The binder covers a patch on the bacterial protein UPF0102 protein CSB21_02265. One target helix forms its centre, with Lys77, Leu80, Tyr81, Phe84 and Val85 facing the binder. Loops add Phe34 and Asn87 at the edges, and Glu118 lies nearby. The patch is therefore greasy and aromatic in the middle, with charged and polar groups around it.

Target sequence: MNFFNKGLKAERFASGFLKKKGYKILETNFSSKFGEIDIIAKESDILCFIEVKYRKNRDFGLPEEFVDLRKQKKIIKTALYYLFVKNQDNINIRFDIVAVEKDLKGNFKARLIRNGFEADIE

The binder is an 88-residue minibinder that meets this patch with two helices.

Starting design: SKELKKSKRAYKRAKTILEALIEVFLALLAEYLEALKNGGKPSSKSEKALETAKKDKPSGRKKYLEKEKELEEQIEKDKKNGKGKDDD

Here is the predicted structure of the unmutated complex.
């Protein structure tokens, strides 16, 4: 029995969008006791930990690329756990955001924000 | 200054990463010790993860200390250049 929700569909759309941008998808929905990461992928030699942000309402006041500090820390811990479990040493990593929304016709649209966590930590 | 703000940001990021490294390492160690306490053997996955975390923790500490030193140097440079009015 297949059960889908809007979050799962948005993540699948984001994966396809990233593939068109040249990313190689490694894993989706990686979980640990520290949190979850929606997509883990490579862009060239960079291992990217990607948060998919789904916007239900285009009038929402917060920038779609914003991830609060508490969520950032959870993603960082989960990424480190991933690196340790996969025995990944000396690899360049990056934290990206894919903002997903539906237009008025119900079609998904996406935007890629590379280094989404680096911009506003202070 | 613009340079001081950039150095502060790099320092805070390195500190956040080091704190996360330590927390993940301690959680992995606790899982390993709990397995031993119950008379069992830790999983091969658990042992591998702990070994990798042991290697990465010193590297994270080194990066943090480098960014701390860079920040201290930038603060001193700004003082010598008369830019010491950066209150943030």
């Amino acid at each position: 029995m297949n059960f889908f929700n809007k979050g799962l569909k948005a993540e699948r759309f984001a994966s396809g969008f990233l593939k068109k941008k040249g990313y190689k998808i490694l894993e989706t929905n990686f979980s640990s006791k520290f949190g979850e990461i929606d997509i883990i992928a490579k862009e060239s030699d960079i291992l990217c930990f990607i948060e998919v942000k789904y916007r239900k309402n285009r009038d929402f006041g917060l920038p779609e690329e914003f991830v609060d500090l508490r969520k950032q820390k959870k993603i960082i811990k989960t990424a480190l756990y991933y690196l340790f479990v996969k025995n990944q040493d000396n690899i360049n990593i990056r934290f990206d955001i894919v903002a997903v929304e539906k237009d008025l016709k119900g079609n998904f649209k996406a935007r890629l924000i590379r280094n989404g966590f680096e911009a506003d930590i202070e | 200054s613009k340079e001081l703000k950039k150095s502060k940001r790099a320092y805070k990021r390195a500190k956040t990463i080091l704190e996360a490294l330590i927390e993940v390492f301690l959680a992995l160690l606790a899982e390993y010790l709990e397995a031993l306490k119950n008379g069992g053997k830790p999983s091969s996955k658990s042992e591998k993860a702990l070994e990798t975390a042991k290697k990465d923790k010193p590297s994270g500490r080194k990066k943090y200390l480098e960014k701390e030193k860079e920040l201290e140097e930038q603060i001193e440079k700004d003082k010598k250049n008369g830019k010491g009015k950066d209150d943030d």

On the binder's helix 1, Leu21, Val24, Ala27 and Leu28 supply nonpolar contacts, and Glu23 forms a salt bridge with target Lys77. On helix 2, Ala49, Thr52, Ala53 and Asp56 gather around target Phe84, with Thr52 also hydrogen-bonded to Asn87. Asp56 lies close to target Asp89, which has the same charge. The structures and the rankings below are all computed, and no experiment stands behind them.

### Candidate 1: A20D

Problem: Ala20 sits on binder helix 1, beside Leu21. The substitution A20D replaces a small nonpolar side chain with a larger, negatively charged one. What does the interface make of it?

Solution: The modelled interaction gets much weaker, and the working design stays as it is. Ala20 had only slight contact with target Ile76, Lys77 and Leu80. With Asp20 the model settles on no reliable placement, so new contacts cannot be read. A likely reason is that a charge sits poorly beside nonpolar Ile76 and Leu80.

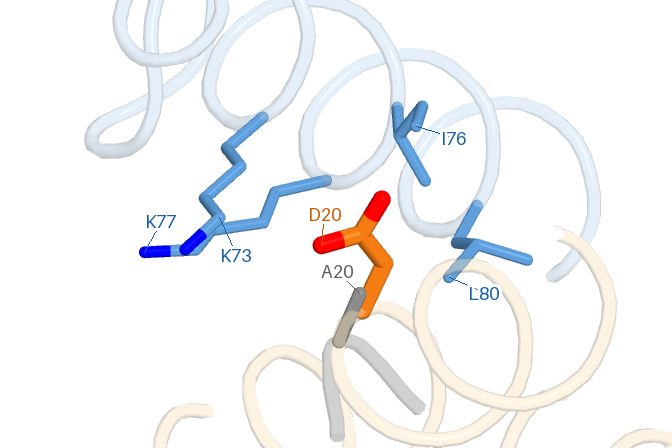
A20D in close-up, laid onto the earlier design's pose, with the old side chain gray, the new one orange and target residues Lys73, Ile76, Lys77 and Leu80 blue. Throughout, dashed lines are the polar contacts of just the one model drawn; a bond that most other predictions lack is treated as absent in the text.

### Candidate 2: K8H

Problem: Lys8 lies near the start of binder helix 1. K8H exchanges a long, charged chain for a smaller aromatic ring. Does the swap matter?

Solution: Hardly: computed binding stays about level, and the substitution is not kept. Neither Lys8 nor His8 holds a lasting contact with the target, which probably explains the flat result. The hydrogen bond from Thr52 to target Asn87 disappears in this model, without a visible cost in rank.

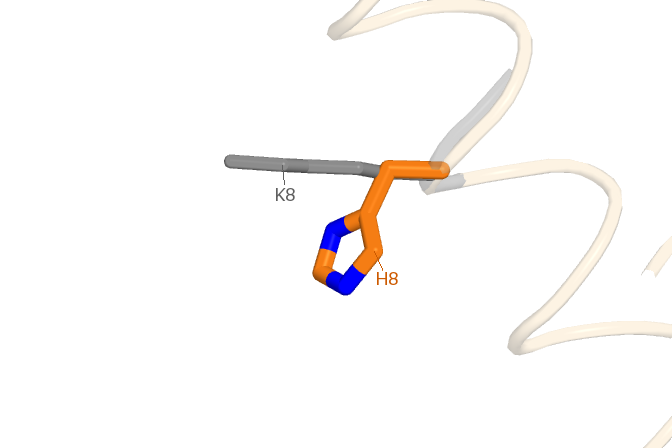
K8H in close-up, with the old binder laid onto the new pose and no target residue close enough to be drawn.

### Candidate 3: L21P, E23K, A49F

Problem: Three substitutions arrive together. L21P and E23K fall on helix 1, the second reversing a charge, while A49F puts a large aromatic ring on helix 2. How does the trio fare?

Solution: It ranks far lower, so the working design is unchanged. Leu21 had packed against target Leu80 and Phe84, Glu23 had paired with Lys77, and Ala49 had touched Phe84 and Val85. No trustworthy arrangement replaces these. Lys23 would bring a positive charge towards Lys77, a plausible part of the loss, but the three effects cannot be separated.

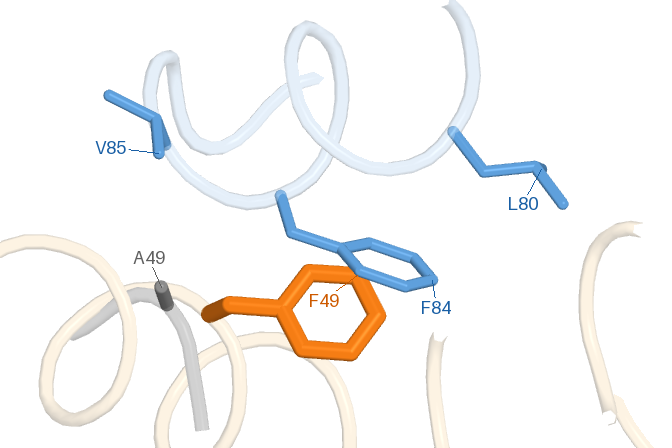
A49F in close-up, laid onto the earlier design's pose, with target residues Leu80, Phe84 and Val85.

### Candidate 4: V24I, A53L

Problem: Both substitutions keep a nonpolar side chain and make it bigger, V24I on helix 1 and A53L on helix 2. Is extra grease welcome here?

Solution: The pair is expected to hurt, and it is set aside. Val24 had nestled among target Phe34, Lys77, Tyr81 and Phe84, and Ala53 had rested on Phe84. The model gives no dependable contacts for Ile24 or Leu53. Perhaps the added bulk does not fit, though which residue is responsible stays open.

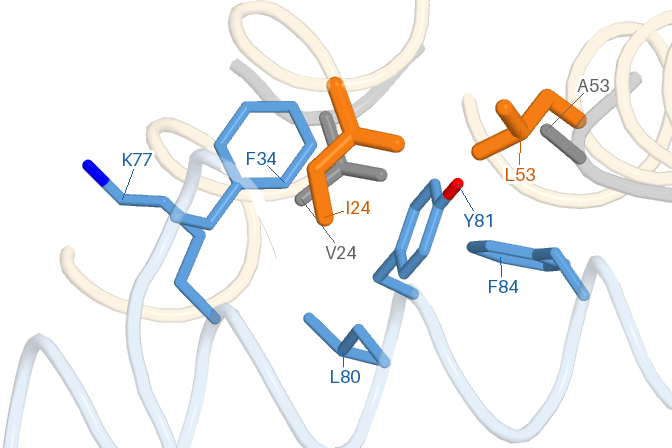
V24I and A53L in close-up, with target residues Phe34, Lys77, Leu80, Tyr81 and Phe84.

### Candidate 5: L28A, D56A

Problem: L28A trims a large nonpolar side chain on helix 1. D56A removes a negative charge from helix 2. What is the combined effect?

Solution: Computed binding goes down sharply, and neither substitution is carried forward. Leu28 had packed on target Tyr81. Asp56 had touched Phe84 while lying near like-charged Asp89. The new pose is too uncertain to read. The smaller Ala28 probably offers Tyr81 less nonpolar surface, but the pairing leaves the share of each change unknown.

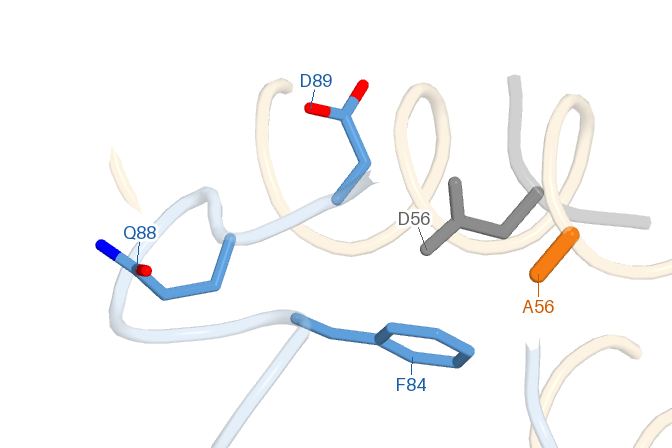
D56A in close-up, with target residues Phe84, Gln88 and Asp89.

### Candidate 6: I17K, A49G

Problem: On helix 1, I17K turns a nonpolar residue into a charged one. On helix 2, A49G removes a small side chain altogether. Can the interface absorb both?

Solution: The predicted effect is strongly negative, and the working design holds its place. Ile17 had made only a glancing contact with target Leu80, whereas Ala49 had packed on Phe84 and Val85. Nothing firm can be read from the new model. Both changes take nonpolar surface away from a nonpolar region, which may be the cause.

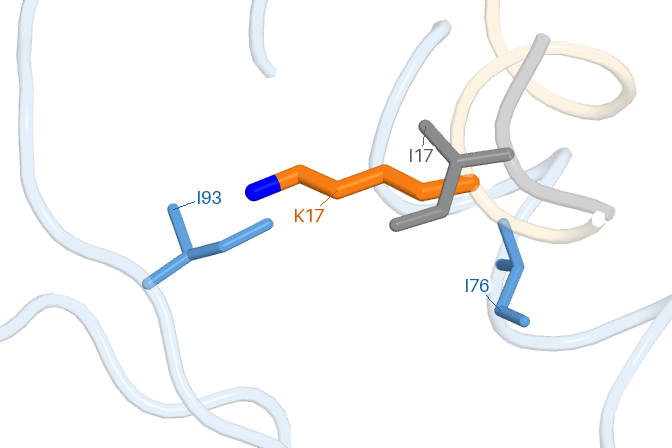
I17K in close-up, laid onto the earlier design's pose, with target residues Ile76 and Ile93.

### Candidate 7: K5R, R9Y, A53M

Problem: K5R keeps a positive charge and R9Y replaces one with an aromatic ring, both on helix 1. A53M enlarges a nonpolar residue on helix 2. Where does this leave the binder?

Solution: Far lower in the ranking, so all three are dropped. Lys5 had no lasting target contact, Arg9 only brushed Glu118, and Ala53 packed on Phe84. The replacement contacts are unresolved. Met53 may be too large for its place against Phe84, but this bundle cannot prove it.

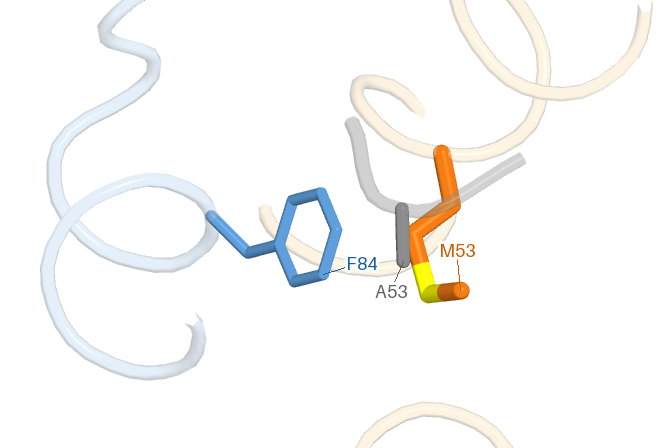
A53M in close-up, with target residue Phe84.

### Candidate 8: R13G

Problem: Arg13 is on binder helix 1. R13G strips away its long, charged side chain entirely. How much does the interface notice?

Solution: The predicted effect is close to nil, and the working design is retained. Arg13 made no lasting contact with the target, and neither does Gly13. With no contact to lose, the level result is unsurprising.

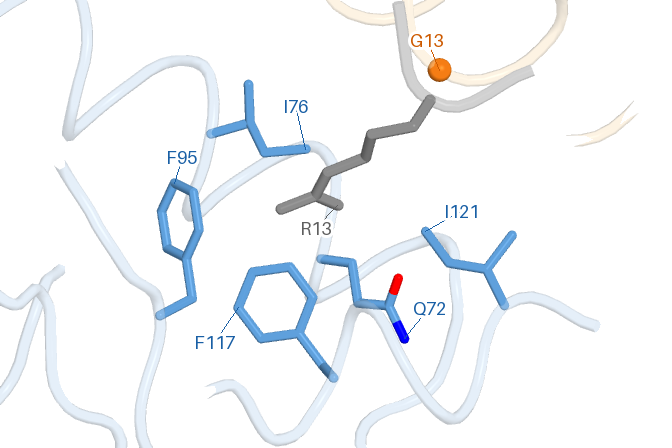
R13G in close-up, with target residues Gln72, Ile76, Phe95, Phe117 and Ile121.

### Candidate 9: L21R, E23M, A49R

Problem: L21R and A49R place long, positive side chains on helix 1 and helix 2. E23M replaces an acid on helix 1 with a nonpolar chain. What follows?

Solution: The modelled interaction becomes far weaker, and the working design remains. The contacts at stake are Leu21 with target Leu80 and Phe84, Glu23 with Lys77, and Ala49 with Phe84 and Val85. No reliable new ones appear. Charged arginines probably suit this nonpolar surface badly, although the loss of Glu23 is mixed in.

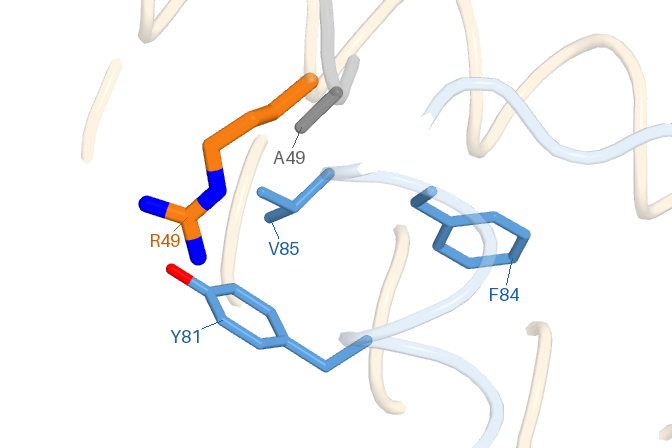
A49R in close-up, laid onto the earlier design's pose, with target residues Tyr81, Phe84 and Val85.

### Candidate 10: R13K, T52N

Problem: R13K keeps a positive charge on helix 1 in a shorter side chain. T52N exchanges one polar residue on helix 2 for another. Do such modest changes register?

Solution: They do: the pair ranks higher and becomes the working design. Lys13 now forms a salt bridge with target Glu118, where Arg13 had no lasting contact. Asn52 keeps the packing on Phe84 and the hydrogen bond to Asn87, and its side chain adds a hydrogen bond to the backbone of Phe84. These extra polar links plausibly help, but the credit is shared.

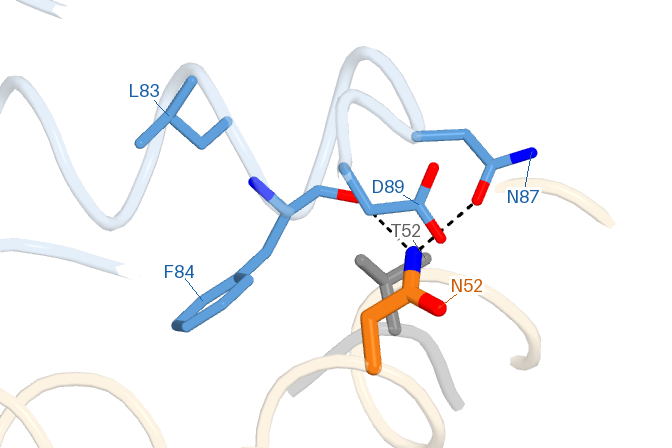
T52N in close-up, with target residues Leu83, Phe84, Asn87 and Asp89.

### Candidate 11: K48Q

Problem: Lys48 is on binder helix 2. K48Q swaps its charge for a neutral polar group. Is the charge worth having?

Solution: Computed binding goes up without it, and Gln48 is carried forward. Both side chains pack on target Asn87, so the listed contacts do not explain the gain. A neutral polar group may simply suit neutral, polar Asn87 better. As the only substitution, K48Q earns the predicted improvement itself.

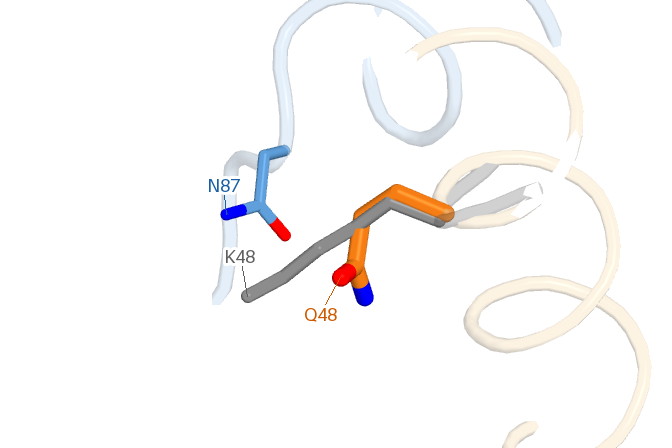
K48Q in close-up, with target residue Asn87.

### Candidate 12: A20I, D56N

Problem: A20I brings a larger nonpolar side chain to helix 1. D56N removes a charge on helix 2 while staying polar. Does the working design gain from them?

Solution: No, it is expected to lose, and both are left out. Ile20 packs on target Ile76 as well as Lys77, which Ala20 already touched. Asn56 stays on Phe84, as Asp56 did. Glu23 picks up Phe34, but Val24 loses Tyr81. These mixed contacts do not account clearly for the lower rank.

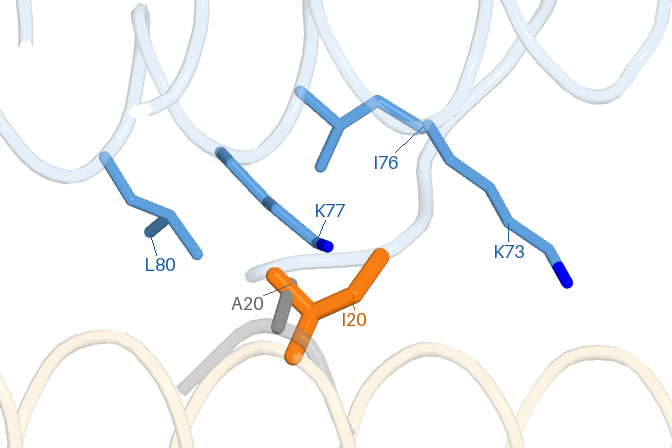
A20I in close-up, with target residues Lys73, Ile76, Lys77 and Leu80.

### Candidate 13: A20K, L28A, K45F

Problem: A20K adds a long, charged chain to helix 1, and L28A shortens a nonpolar one there. K45F puts an aromatic ring on helix 2. What is the net result?

Solution: The trio ranks far lower, leaving the working design untouched. Ala20 had packed on target Lys77, Leu28 on Tyr81 and Phe84, and Lys45 had only grazed Val85. The new contacts are not resolved. Lys20 would place like charge near Lys77, one possible reason among three tangled changes.

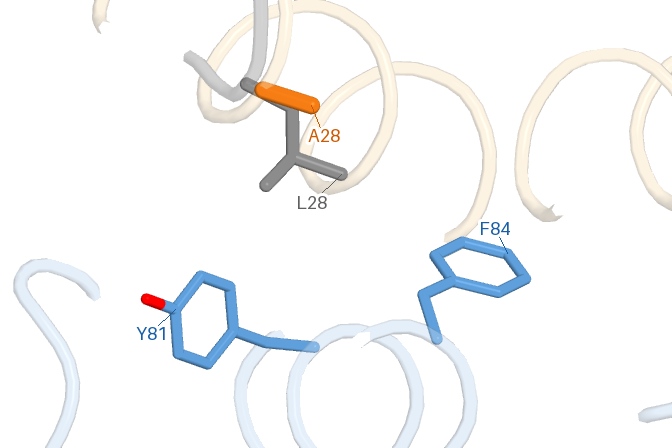
L28A in close-up, laid onto the earlier design's pose, with target residues Tyr81 and Phe84.

### Candidate 14: T16L, I17R, K63I

Problem: On helix 1, T16L makes a polar residue nonpolar and I17R does the reverse, adding charge. On helix 2, K63I gives up a positive charge. Does the exchange pay?

Solution: The predicted effect is heavily negative, and nothing is kept. Leu16 holds target Lys73 and adds Ile76. Arg17 gains Ile93 and a salt bridge with Glu118, but loses Ile76, Ala119 and Asp120, while Lys13 loses its own bridge to Glu118. Ile63 drops slight contacts with Asp120 and Glu122. Elsewhere, Glu31 gains a salt bridge with Lys33, Leu21 loses Leu80 and Val24 loses Tyr81. The lost nonpolar contacts probably outweigh the new charge pairs.

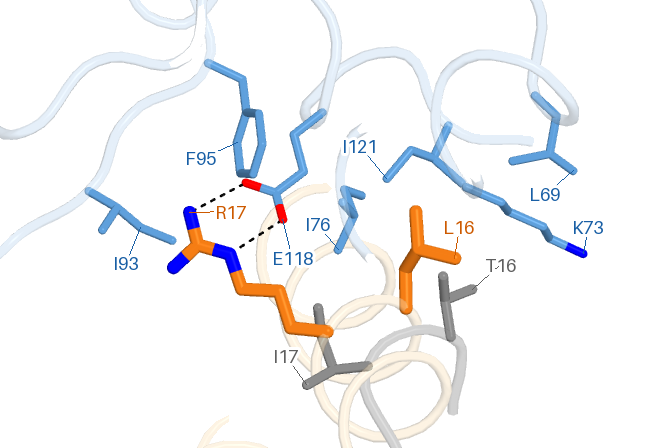
I17R and T16L in close-up, with target residues Leu69, Lys73, Ile76, Ile93, Phe95, Glu118 and Ile121.

### Candidate 15: E23D, A27V

Problem: Two residues on helix 1 change. E23D shortens an acid but keeps its charge, and A27V enlarges a small nonpolar side chain. How do they do together?

Solution: Computed binding goes up, and both join the working design. Asp23 keeps the salt bridge with target Lys77 and also packs on Phe34. Val27 stays on Phe34 but leaves Lys33. Val24 gains Leu80, and Glu31 gains a hydrogen bond to Tyr81. Keeping the acid opposite Lys77 plausibly matters, though the two contributions are not separated.

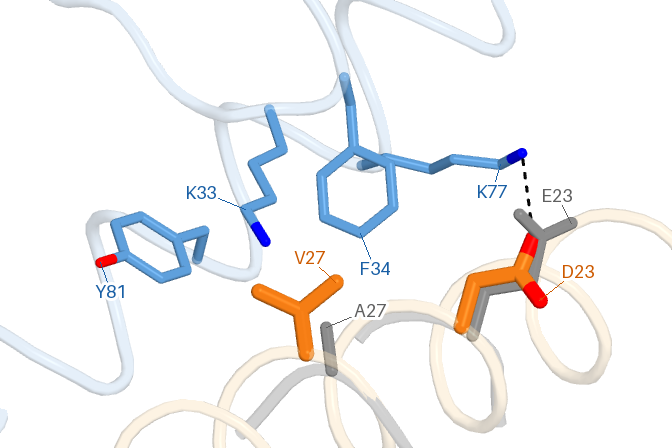
E23D and A27V in close-up, with target residues Lys33, Phe34, Lys77 and Tyr81.

### Candidate 16: A20L, S43T, K79A

Problem: A20L enlarges a nonpolar residue on helix 1. S43T is a small change in a binder loop, and K79A removes a charge far along helix 2. What does the model say?

Solution: It places the variant far below the working design, which stands. Leu20 packs on target Lys73, Ile76 and Lys77, more than Ala20 did, while Asp23 loses Phe34. Positions 43 and 79 have no lasting target contact before or after. The contacts do not explain so large a drop, though Leu20 may be too bulky.

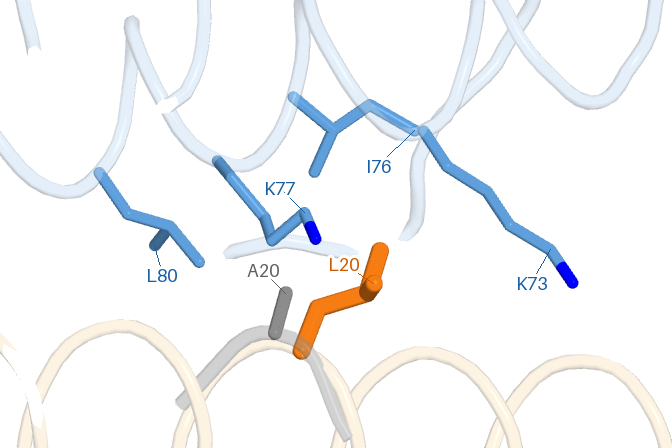
A20L in close-up, with target residues Lys73, Ile76, Lys77 and Leu80.

### Candidate 17: I17M, D56A, E68K

Problem: I17M swaps one nonpolar side chain on helix 1 for a longer, more flexible one. On helix 2, D56A removes a negative charge and E68K reverses one. Where does the trio rank?

Solution: It ranks higher, and all three substitutions are carried forward. Ile17 had packed on target Asp120, and Met17 reaches Leu80, Ala119 and Ile121 instead. Ala56 still rests on Phe84, and position 68 has no lasting contact either way. Ala20 loses Lys77 and Ala49 loses Phe84. Met17's nonpolar match is a likely help, but its share is not isolated.

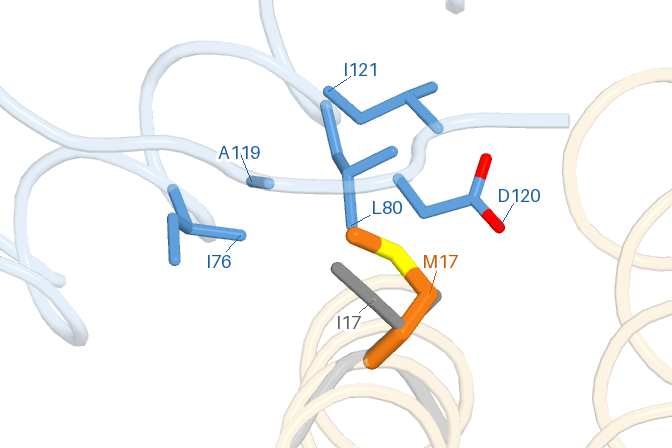
I17M in close-up, with target residues Ile76, Leu80, Ala119, Asp120 and Ile121.

### What this target wants from a binder

The last working design is the best overall, and it is predicted to bind far better than the start.

Final design: SKELKKSKRAYKKAKTMLEALIDVFLVLLAEYLEALKNGGKPSSKSEQALENAKKAKPSGRKKYLEKKKELEEQIEKDKKNGKGKDDD

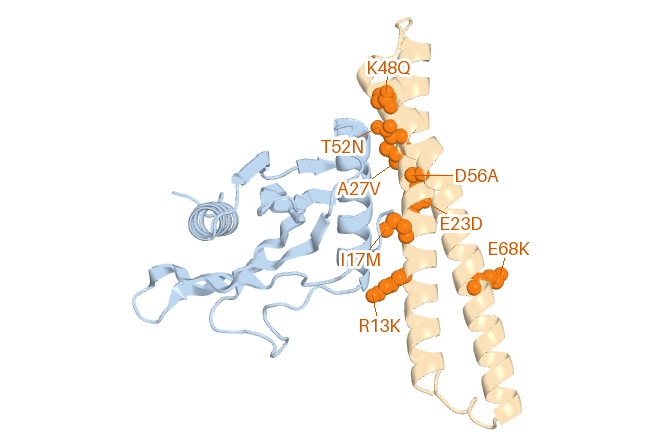
The whole final complex, with the target pale blue, the binder pale orange and the side chains that differ from the start shown as orange spheres.

The predictions favor a nonpolar ridge on binder helix 1. Leu21, Val24, Val27 and Leu28 meet target Phe34, Leu80, Tyr81 and Phe84, and Met17 extends the ridge to Ala119 and Ile121. Charge at position 17 or 21, or a shortened residue 28, appears only in losing bundles. Position 20 looks best left as Ala: A20D fails alone, and Ile, Lys and Leu fail in company.

Charges are favored at the rim. An acid at position 23 suits target Lys77, and both Glu and Asp can fill the role. Lys13 pairs with Glu118, and Lys63 with Asp120.

Helix 2 seems to need small residues at 49 and 53, close to Phe84 and Val85. Larger replacements there, and Gly at 49, all sit in losing bundles. Asn52 suits the polar edge at Phe84's backbone and Asn87, and neutral Gln48 is the clearest single gain. Position 56 remains uncertain, since D56A appears in both a losing and a winning bundle.